User: The site on ribosome-associated translation inhibitor RaiA mixes exposed strand backbone, hydrophobic side chains and charges of both signs. How can a nanobody satisfy such varied chemistry?

The target is: MEIKIHSVHFHADQKLIDFINDKLSRIEQIFDKIHEAEVFLKLDANSHEVRDKIAEIKLNLPGKILFCEERSKVFEESVDEAVSHMLRQVKKYKEKIQGE

The starting nanobody is: EVQLVESGGGLVQPGGSLRLSCAASGFTFSNYFMSWVRQAPGKGLEWIGTITKAGTAYYNPSLKSLVTISRDNSKNTLYLQMNSLRAEDTATYYCAARRSNVATSDNFNYDYWGQGTTVTVSS

Folding the sequences together gives this model.
């Protein structure tokens, strides 16, 4: 699985990047034929709210694209919630192709 | 009452460009992922792309170079720009909305659908 992590208009520290890579490895463990995972980290510049840390994950599967968007007060929480969505979707995808 | 109303369809020559609009009302537009989906005559639904609440657009890889999706939350409007149109782009184009944090390229269970606008590419 090819991994691309983008921070939009800010610099993500190495601890955050390592956290993201660790979480993405759990998705690959469920289904090892994922072509690519892209993560976009964004700050919502137009929000007065504390929950302004946005994480977007795109997974490129054989014949299918999955993507999600989560926001929270810290990037790690947004990433964790987004990965949780992706795990559920990858499990459903895997079950569908194996139940054939 | 929720409404999604597409406009801007019509006849266009091969190689031409067209911009479709989708006017939304009756729901909080900014809380929804917005999608364009098309159906060519006698074919199934084809996902064109989806734009997230935060404004990131994801596209069908086979169409990525031909289309651009944008949204204007202040006008409750979704847009589809299409360039270099070909006969195979002849279809009914639908605007669709889903209140979700997750979307897929092959799931057409949207909360709301427009009636569609027809694009015909012919000389």
């Amino acid at each position: 699985m090819e991994i691309k992590i983008h921070s939009v208009h800010f610099h993500a520290d190495q601890k955050l990047i390592d956290f993201i890579n660790d979480k993405l490895s759990r998705i690959e463990q469920i289904f090892d034929k994922i072509h690519e995972a892209e993560v976009f980290l964004k700050l919502d510049a137009n929000s007065h709210e504390v929950r302004d840390k946005i994480a977007e994950i795109k997974l490129n599967l054989p014949g299918k694209i999955l993507f999600c968007e989560e926001r929270s007060k810290v990037f790690e929480e947004s990433v964790d919630e987004a990965v949780s969505h992706m795990l559920r979707q990858v499990k459903k995808y895997k079950e569908k192709i194996q139940g054939e | 009452e929720v409404q999604l109303v597409e406009s801007g369809g019509g006849l266009v020559q091969p190689g031409g460009s067209l911009r479709l609009s989708c006017a939304a009302s009756g729901f909080t537009f900014s809380n929804y992922f917005m999608s364009w989906v098309r159906q060519a005559p006698g074919k199934g639904l084809e996902w064109i792309g989806t734009i997230t609440k935060a404004g990131t657009a994801y596209y069908n890889p086979s169409l990525k170079s031909l289309v651009t999706i944008s949204r204007d939350n202040s006008k409750n409007t979704l847009y589809l720009q299409m360039n270099s149109l070909r006969a195979e782009d002849t279809a009914t184009y639908y605007c669709a909305a889903r209140r979700s944090n997750v979307a897929t390229s092959d799931n057409f269970n949207y909360d709301y659908w427009g009636q569609g606008t027809t694009v015909t590419v012919s000389s």

Expert: It has to cover nonpolar surface while giving partners to the polar groups it takes out of water. Initially, its CDR3 pairs with the target strand from Ile65 to Glu69, while CDR1, CDR2 and framework residues gather around target Phe67. All structures and binding effects here are inferred by computation, not measured. Numbering is sequential along each chain, without an antibody scheme, and each variant is compared with the template, the best design so far.

User: What happens with A103V and S105T?

Expert: Binder Ala103 and Ser105 pair with the backbones of target Phe67 and Ile65, respectively, and rest against those residues. The variant is predicted to be strongly deleterious. The pairing survives and binder Thr105 reaches target Phe67, but binder positions 33, 50 and 103 lose their packing there. The added bulk may disturb the fit around that ring.

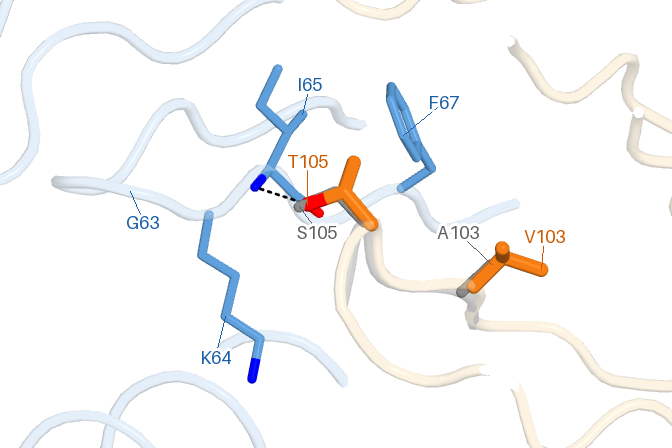
A103V and S105T, with old side chains gray, new ones orange, and target Gly63, Lys64, Ile65 and Phe67 blue. In every panel, a dashed line is a polar contact in that particular model; the discussion ignores those that don't recur across predictions.

User: What about T56M?

Expert: Thr56, in CDR2, hydrogen-bonds to target Lys42 and Glu56. This substitution is expected to enhance affinity, and it enters the template. Methionine gives up both bonds but lies against target Phe40 and Glu56, suggesting that reaching the aromatic ring outweighs the loss.

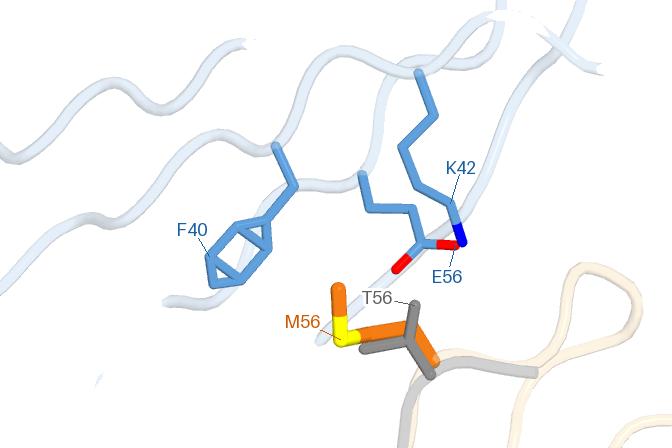
T56M beside target Phe40, Lys42 and Glu56.

User: And T50V with Y58R?

Expert: Both CDR2 residues touch target Phe67, and the tyrosine also meets target Lys58 and hydrogen-bonds to target Glu56. By the model, this variant is much less likely to bind. Arginine gains a salt bridge to target Glu56 and contact with Phe40 but leaves Lys58, while binder Phe33 loses target Phe67. The charge pair apparently cannot make up for the altered packing, though either substitution could be responsible.

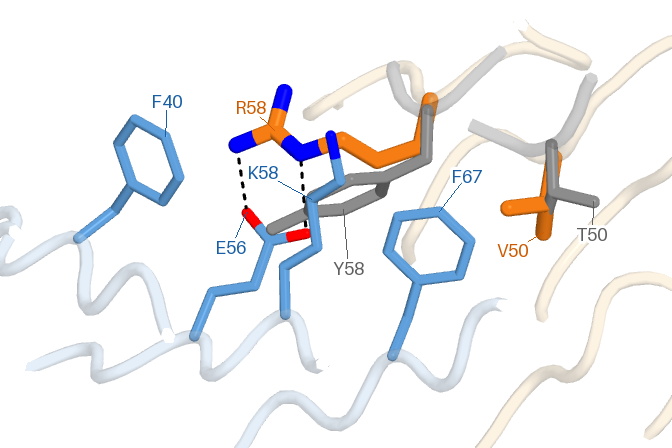
T50V and Y58R among target Phe40, Glu56, Lys58 and Phe67.

User: How do T52I and N101I fare?

Expert: Binder Thr52 hydrogen-bonds to target Glu56 and Glu69, and binder Asn101 to target Glu70 and the Glu69 backbone. The pair is computed to be highly unfavorable. No reliable binding arrangement emerges, so new contacts cannot be described. Depriving carboxylates of their hydrogen-bond donors is a plausible cause.

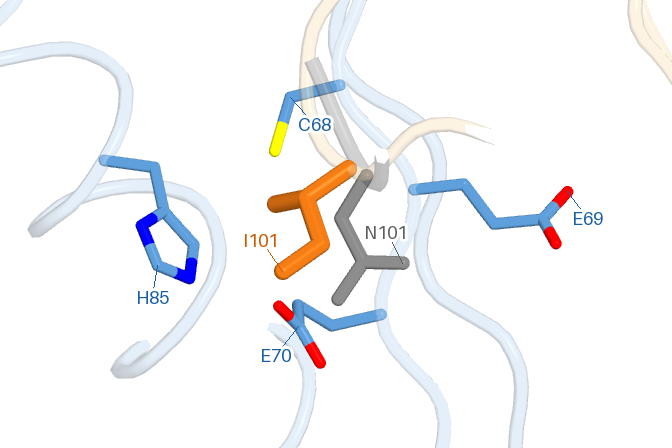
N101I with target Cys68, Glu69, Glu70 and His85.

User: What do K53R and T104S do?

Expert: Binder Lys53 bonds to target Glu69 through its own backbone, while Thr104 in CDR3 leans on target Lys64 and Leu66. Together the substitutions are predicted to be beneficial, and both carry forward. Arginine forms a salt bridge with target Glu69 and bonds to its backbone, whereas serine only grazes the strand. The charge pair may explain the gain, but neither change is isolated.

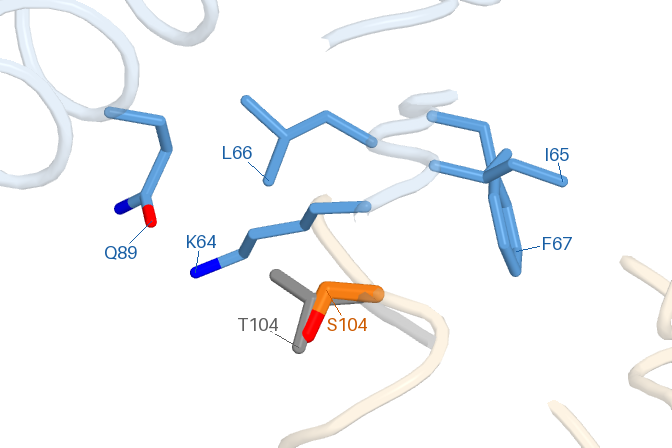
T104S near target Lys64, Ile65, Leu66 and Phe67.

User: What about T52S with A54G?

Expert: Binder Thr52 bridges target Glu56 and Glu69, and binder Ala54 touches target Ile54. This trimming is expected to reduce affinity sharply. Serine keeps only the bond to target Glu56, and glycine loses the Ile54 contact. Threonine's methyl may orient its hydroxyl, and glycine may loosen the loop.

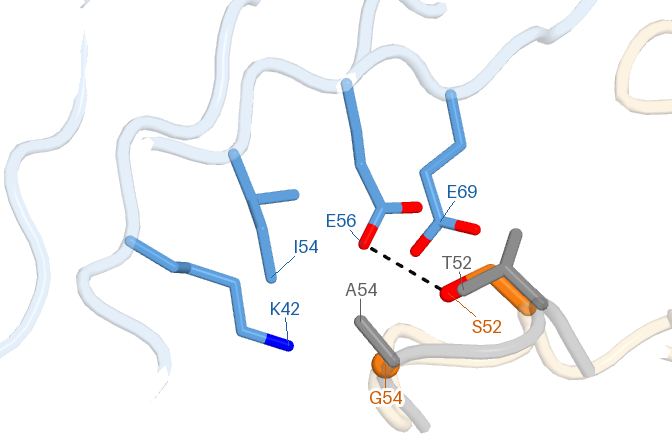
T52S and A54G beside target Lys42, Ile54, Glu56 and Glu69.

User: And F33Y with M56H?

Expert: Phe33, in CDR1, sits against target Phe67 and Glu69, while binder Met56 covers target Phe40 and Glu56. The combination is expected to hurt greatly. Both new side chains add hydrogen bonds, but binder Arg53 loses its bond to the target Glu69 backbone, and binder Ala54 its bond to target Lys42. The new polar groups may compete with existing interactions.

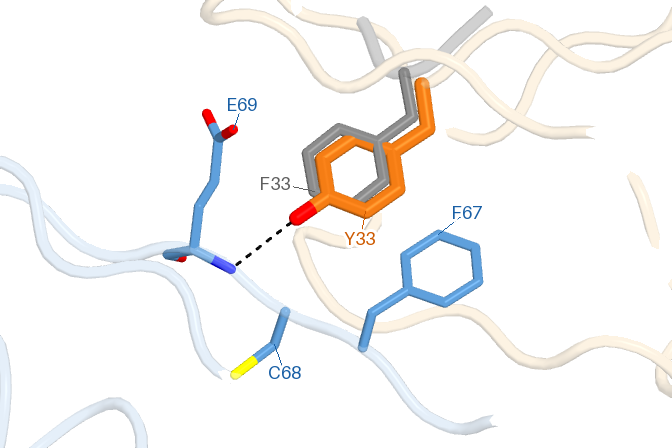
F33Y with target Phe67, Cys68 and Glu69.

User: How about A54S and A103G?

Expert: These binder alanines contact target Ile54 and Phe67, respectively. The variant is computed to be favorable and becomes the template. Serine hydrogen-bonds to target Lys42, Glu56 and Glu69, while glycine retains the backbone pairing with Phe67. Either the added bonds or an easier fit against the strand could account for this.

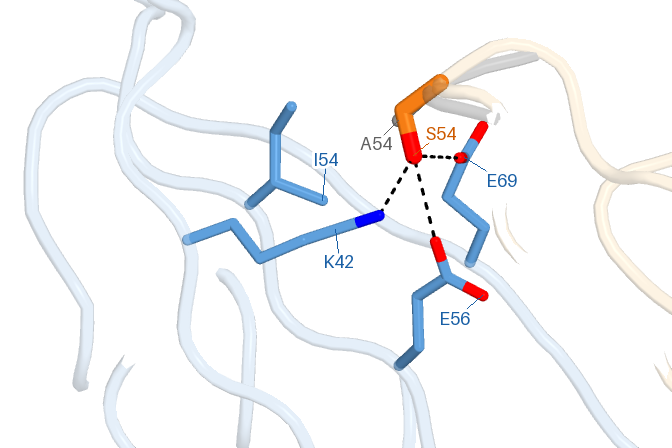
A54S among target Lys42, Ile54, Glu56 and Glu69.

User: What follows from V102L and S104V?

Expert: Binder Val102 rests on His85 and Gln89 of the target helix, and binder Ser104 makes little contact. The model makes this variant less likely to bind. The new valine touches target Lys64 and Leu66, but leucine loses His85, as does binder Asn101. Larger side chains may shift CDR3 against the helix.

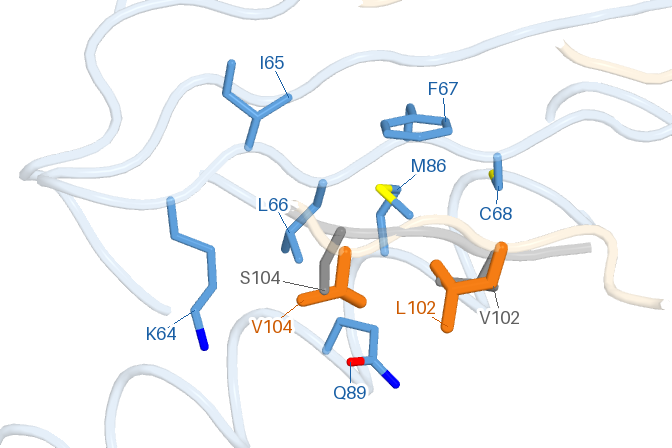
V102L and S104V near target Lys64, Leu66, Met86 and Gln89.

User: What about S54N with M56E?

Expert: Binder Ser54 bonds to target Lys42, Glu56 and Glu69, and binder Met56 reaches target Phe40. These substitutions are predicted to be deleterious. The new glutamate pairs with target Lys42 but abandons Phe40 and lies near target Glu56, which loses its bond to binder Thr52. Charge repulsion and lost nonpolar contact probably contribute.

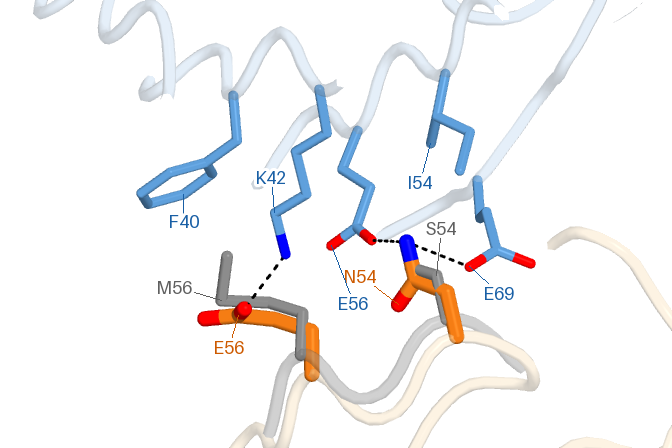
S54N and M56E with target Phe40, Lys42, Glu56 and Glu69.

User: And S54N with N101I?

Expert: Binder Ser54 has those same three partners, while binder Asn101 bonds to target Glu70 and touches His85. The pair is expected to reduce affinity. Both positions keep backbone bonds to target Glu69 but lose their side-chain hydrogen bonds. Isoleucine beside the target Glu70 carboxylate may be costly, although its share is uncertain.

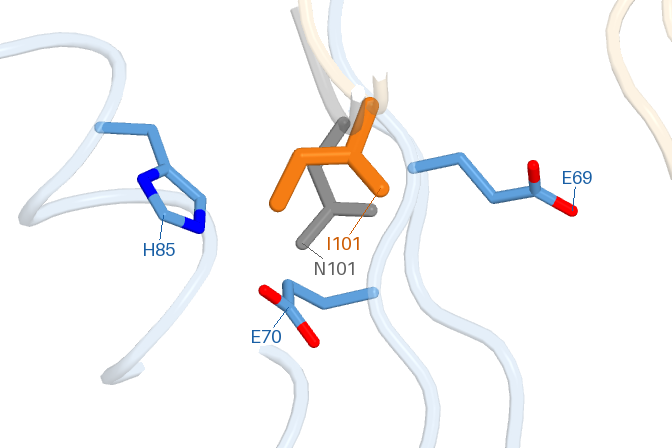
N101I beside target Glu69, Glu70 and His85.

User: What does S54A do alone?

Expert: It removes the binder hydroxyl that sits among target Lys42, Glu56 and Glu69. The reversal is predicted to be neutral, so the template keeps serine. Alanine regains target Ile54 and bonds through its backbone to Lys42 and Glu69, apparently an even trade. This points to A103G as the source of the earlier paired gain.

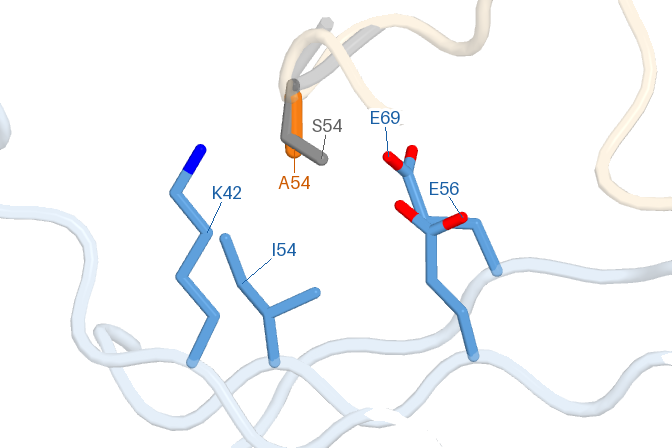
S54A with target Lys42, Ile54, Glu56 and Glu69.

User: And S54E?

Expert: This replaces the same hydrogen-bonding serine with a longer, charged side chain. Affinity is expected to stay about the same, and the template is unchanged. Glutamate forms a salt bridge with target Arg71 but approaches target Asp44 and Glu69, so attraction and repulsion may cancel.

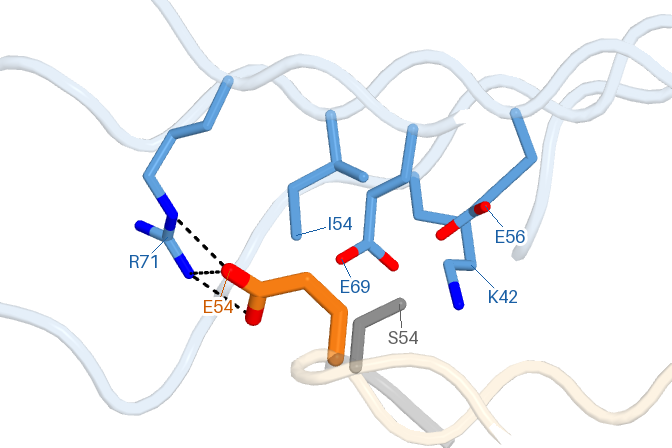
S54E near target Ile54, Glu69 and Arg71.

User: How do G103V and S104T fare?

Expert: Binder Gly103 pairs with the backbone of target Phe67, and binder Ser104 skims the strand. This variant is computed to be very unfavorable. The pairing persists and threonine meets target Lys64 and Leu66, but binder Thr52 loses packing against target Glu69, and binder Asn101 against target His85. Both variants with valine at 103 suffer heavily, suggesting limited room, though neither tests it alone.

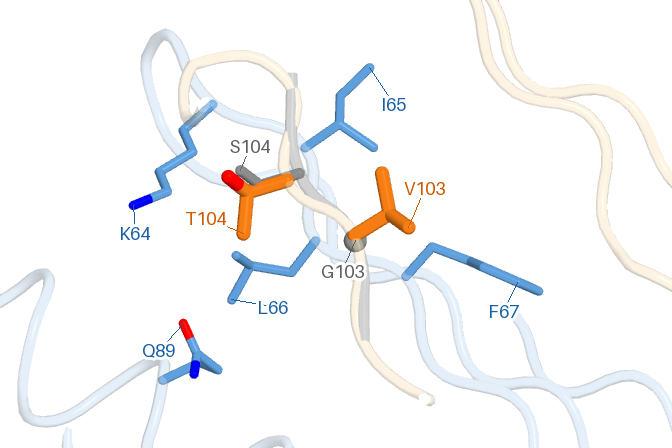
G103V and S104T beside target Lys64, Leu66, Phe67 and Gln89.

User: What about R53L with S104F?

Expert: Binder Arg53 makes the salt bridge to target Glu69, while binder Ser104 hardly engages the target. The combination is expected neither to help nor to hurt, and is not kept. Leucine offers only a backbone bond to target Glu69, and phenylalanine lies against target Leu66 and Gln89. Opposing effects could be hidden here.

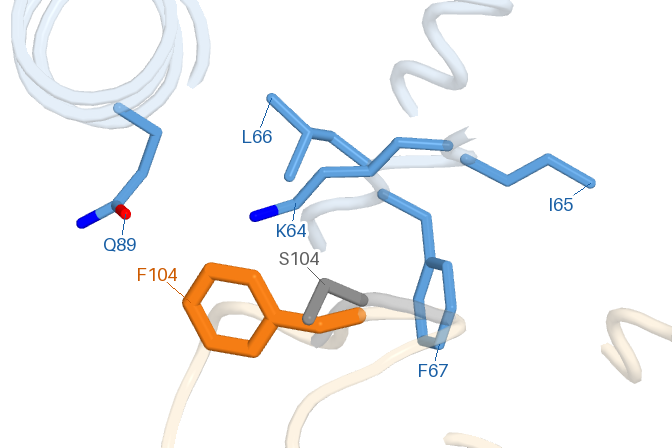
S104F with target Lys64, Leu66 and Gln89.

User: And S104F by itself?

Expert: Binder Ser104 again starts out just brushing target residues 64 to 67. Alone, the substitution is predicted to be deleterious. The ring reaches target Leu66 and Gln89, but binder Asn101 loses target His85, and binder Arg53 its packing against target Glu69. Bulk may displace the loop. R53L therefore seems to offset this cost, for reasons the contacts do not explain.

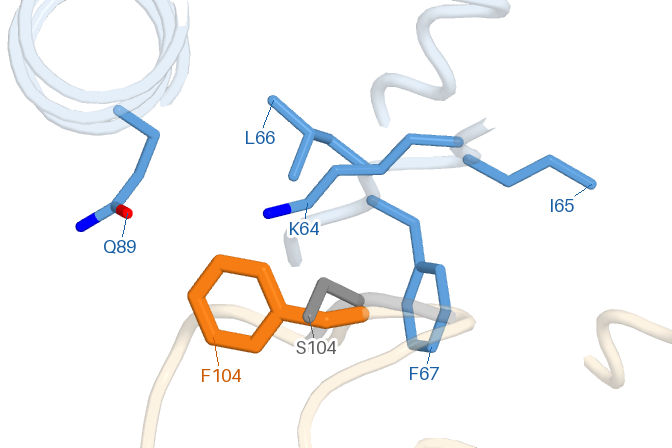
S104F near target Leu66, Phe67 and Gln89.

User: Which design comes out best, and what does this target want?

Expert: The best carries K53R, A54S, T56M, A103G and T104S. By the model, it is far more likely to bind than the start, and its interface is predicted with confidence.

Its sequence is: EVQLVESGGGLVQPGGSLRLSCAASGFTFSNYFMSWVRQAPGKGLEWIGTITRSGMAYYNPSLKSLVTISRDNSKNTLYLQMNSLRAEDTATYYCAARRSNVGSSDNFNYDYWGQGTTVTVSS

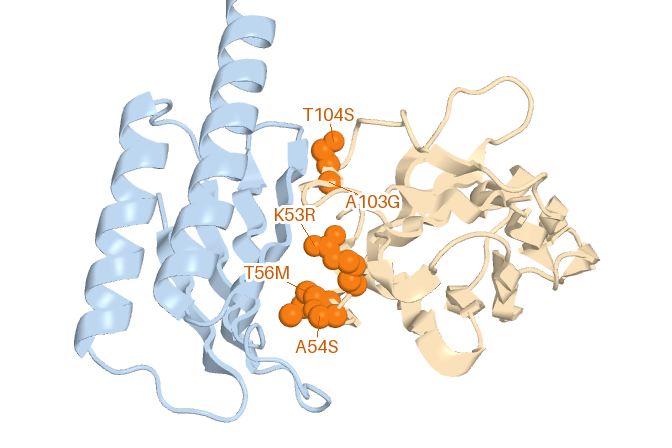
The final complex, with the target pale blue, the binder pale orange and side chains that differ from the start as orange spheres.

The predictions favor a CDR3 whose backbone at 101, 103 and 105 pairs with target Glu69, Phe67 and Ile65, with small residues at 103 and 104. Alongside, binder Asn101 bonds to target Glu70, binder Val102 meets the helix, and binder Asp106 pairs with target Lys64. Binder Phe33, Trp47, Thr50 and Tyr58 form a largely aromatic surround for target Phe67.

In CDR2, they favor threonine at 52 between two target glutamates and a flexible hydrophobic residue, methionine, at 56 to reach target Phe40. Arginine suits binder position 53 without being clearly essential, and 54 accepts serine, alanine or glutamate.

They argue against phenylalanine alone at binder position 104 and, on the weaker evidence of paired substitutions, against valine at 103, isoleucine at 101, histidine or glutamate at 56, and changes to Thr52 or the aromatic surround. An extra hydrogen bond or salt bridge is no assurance of a predicted gain when neighboring contacts are lost.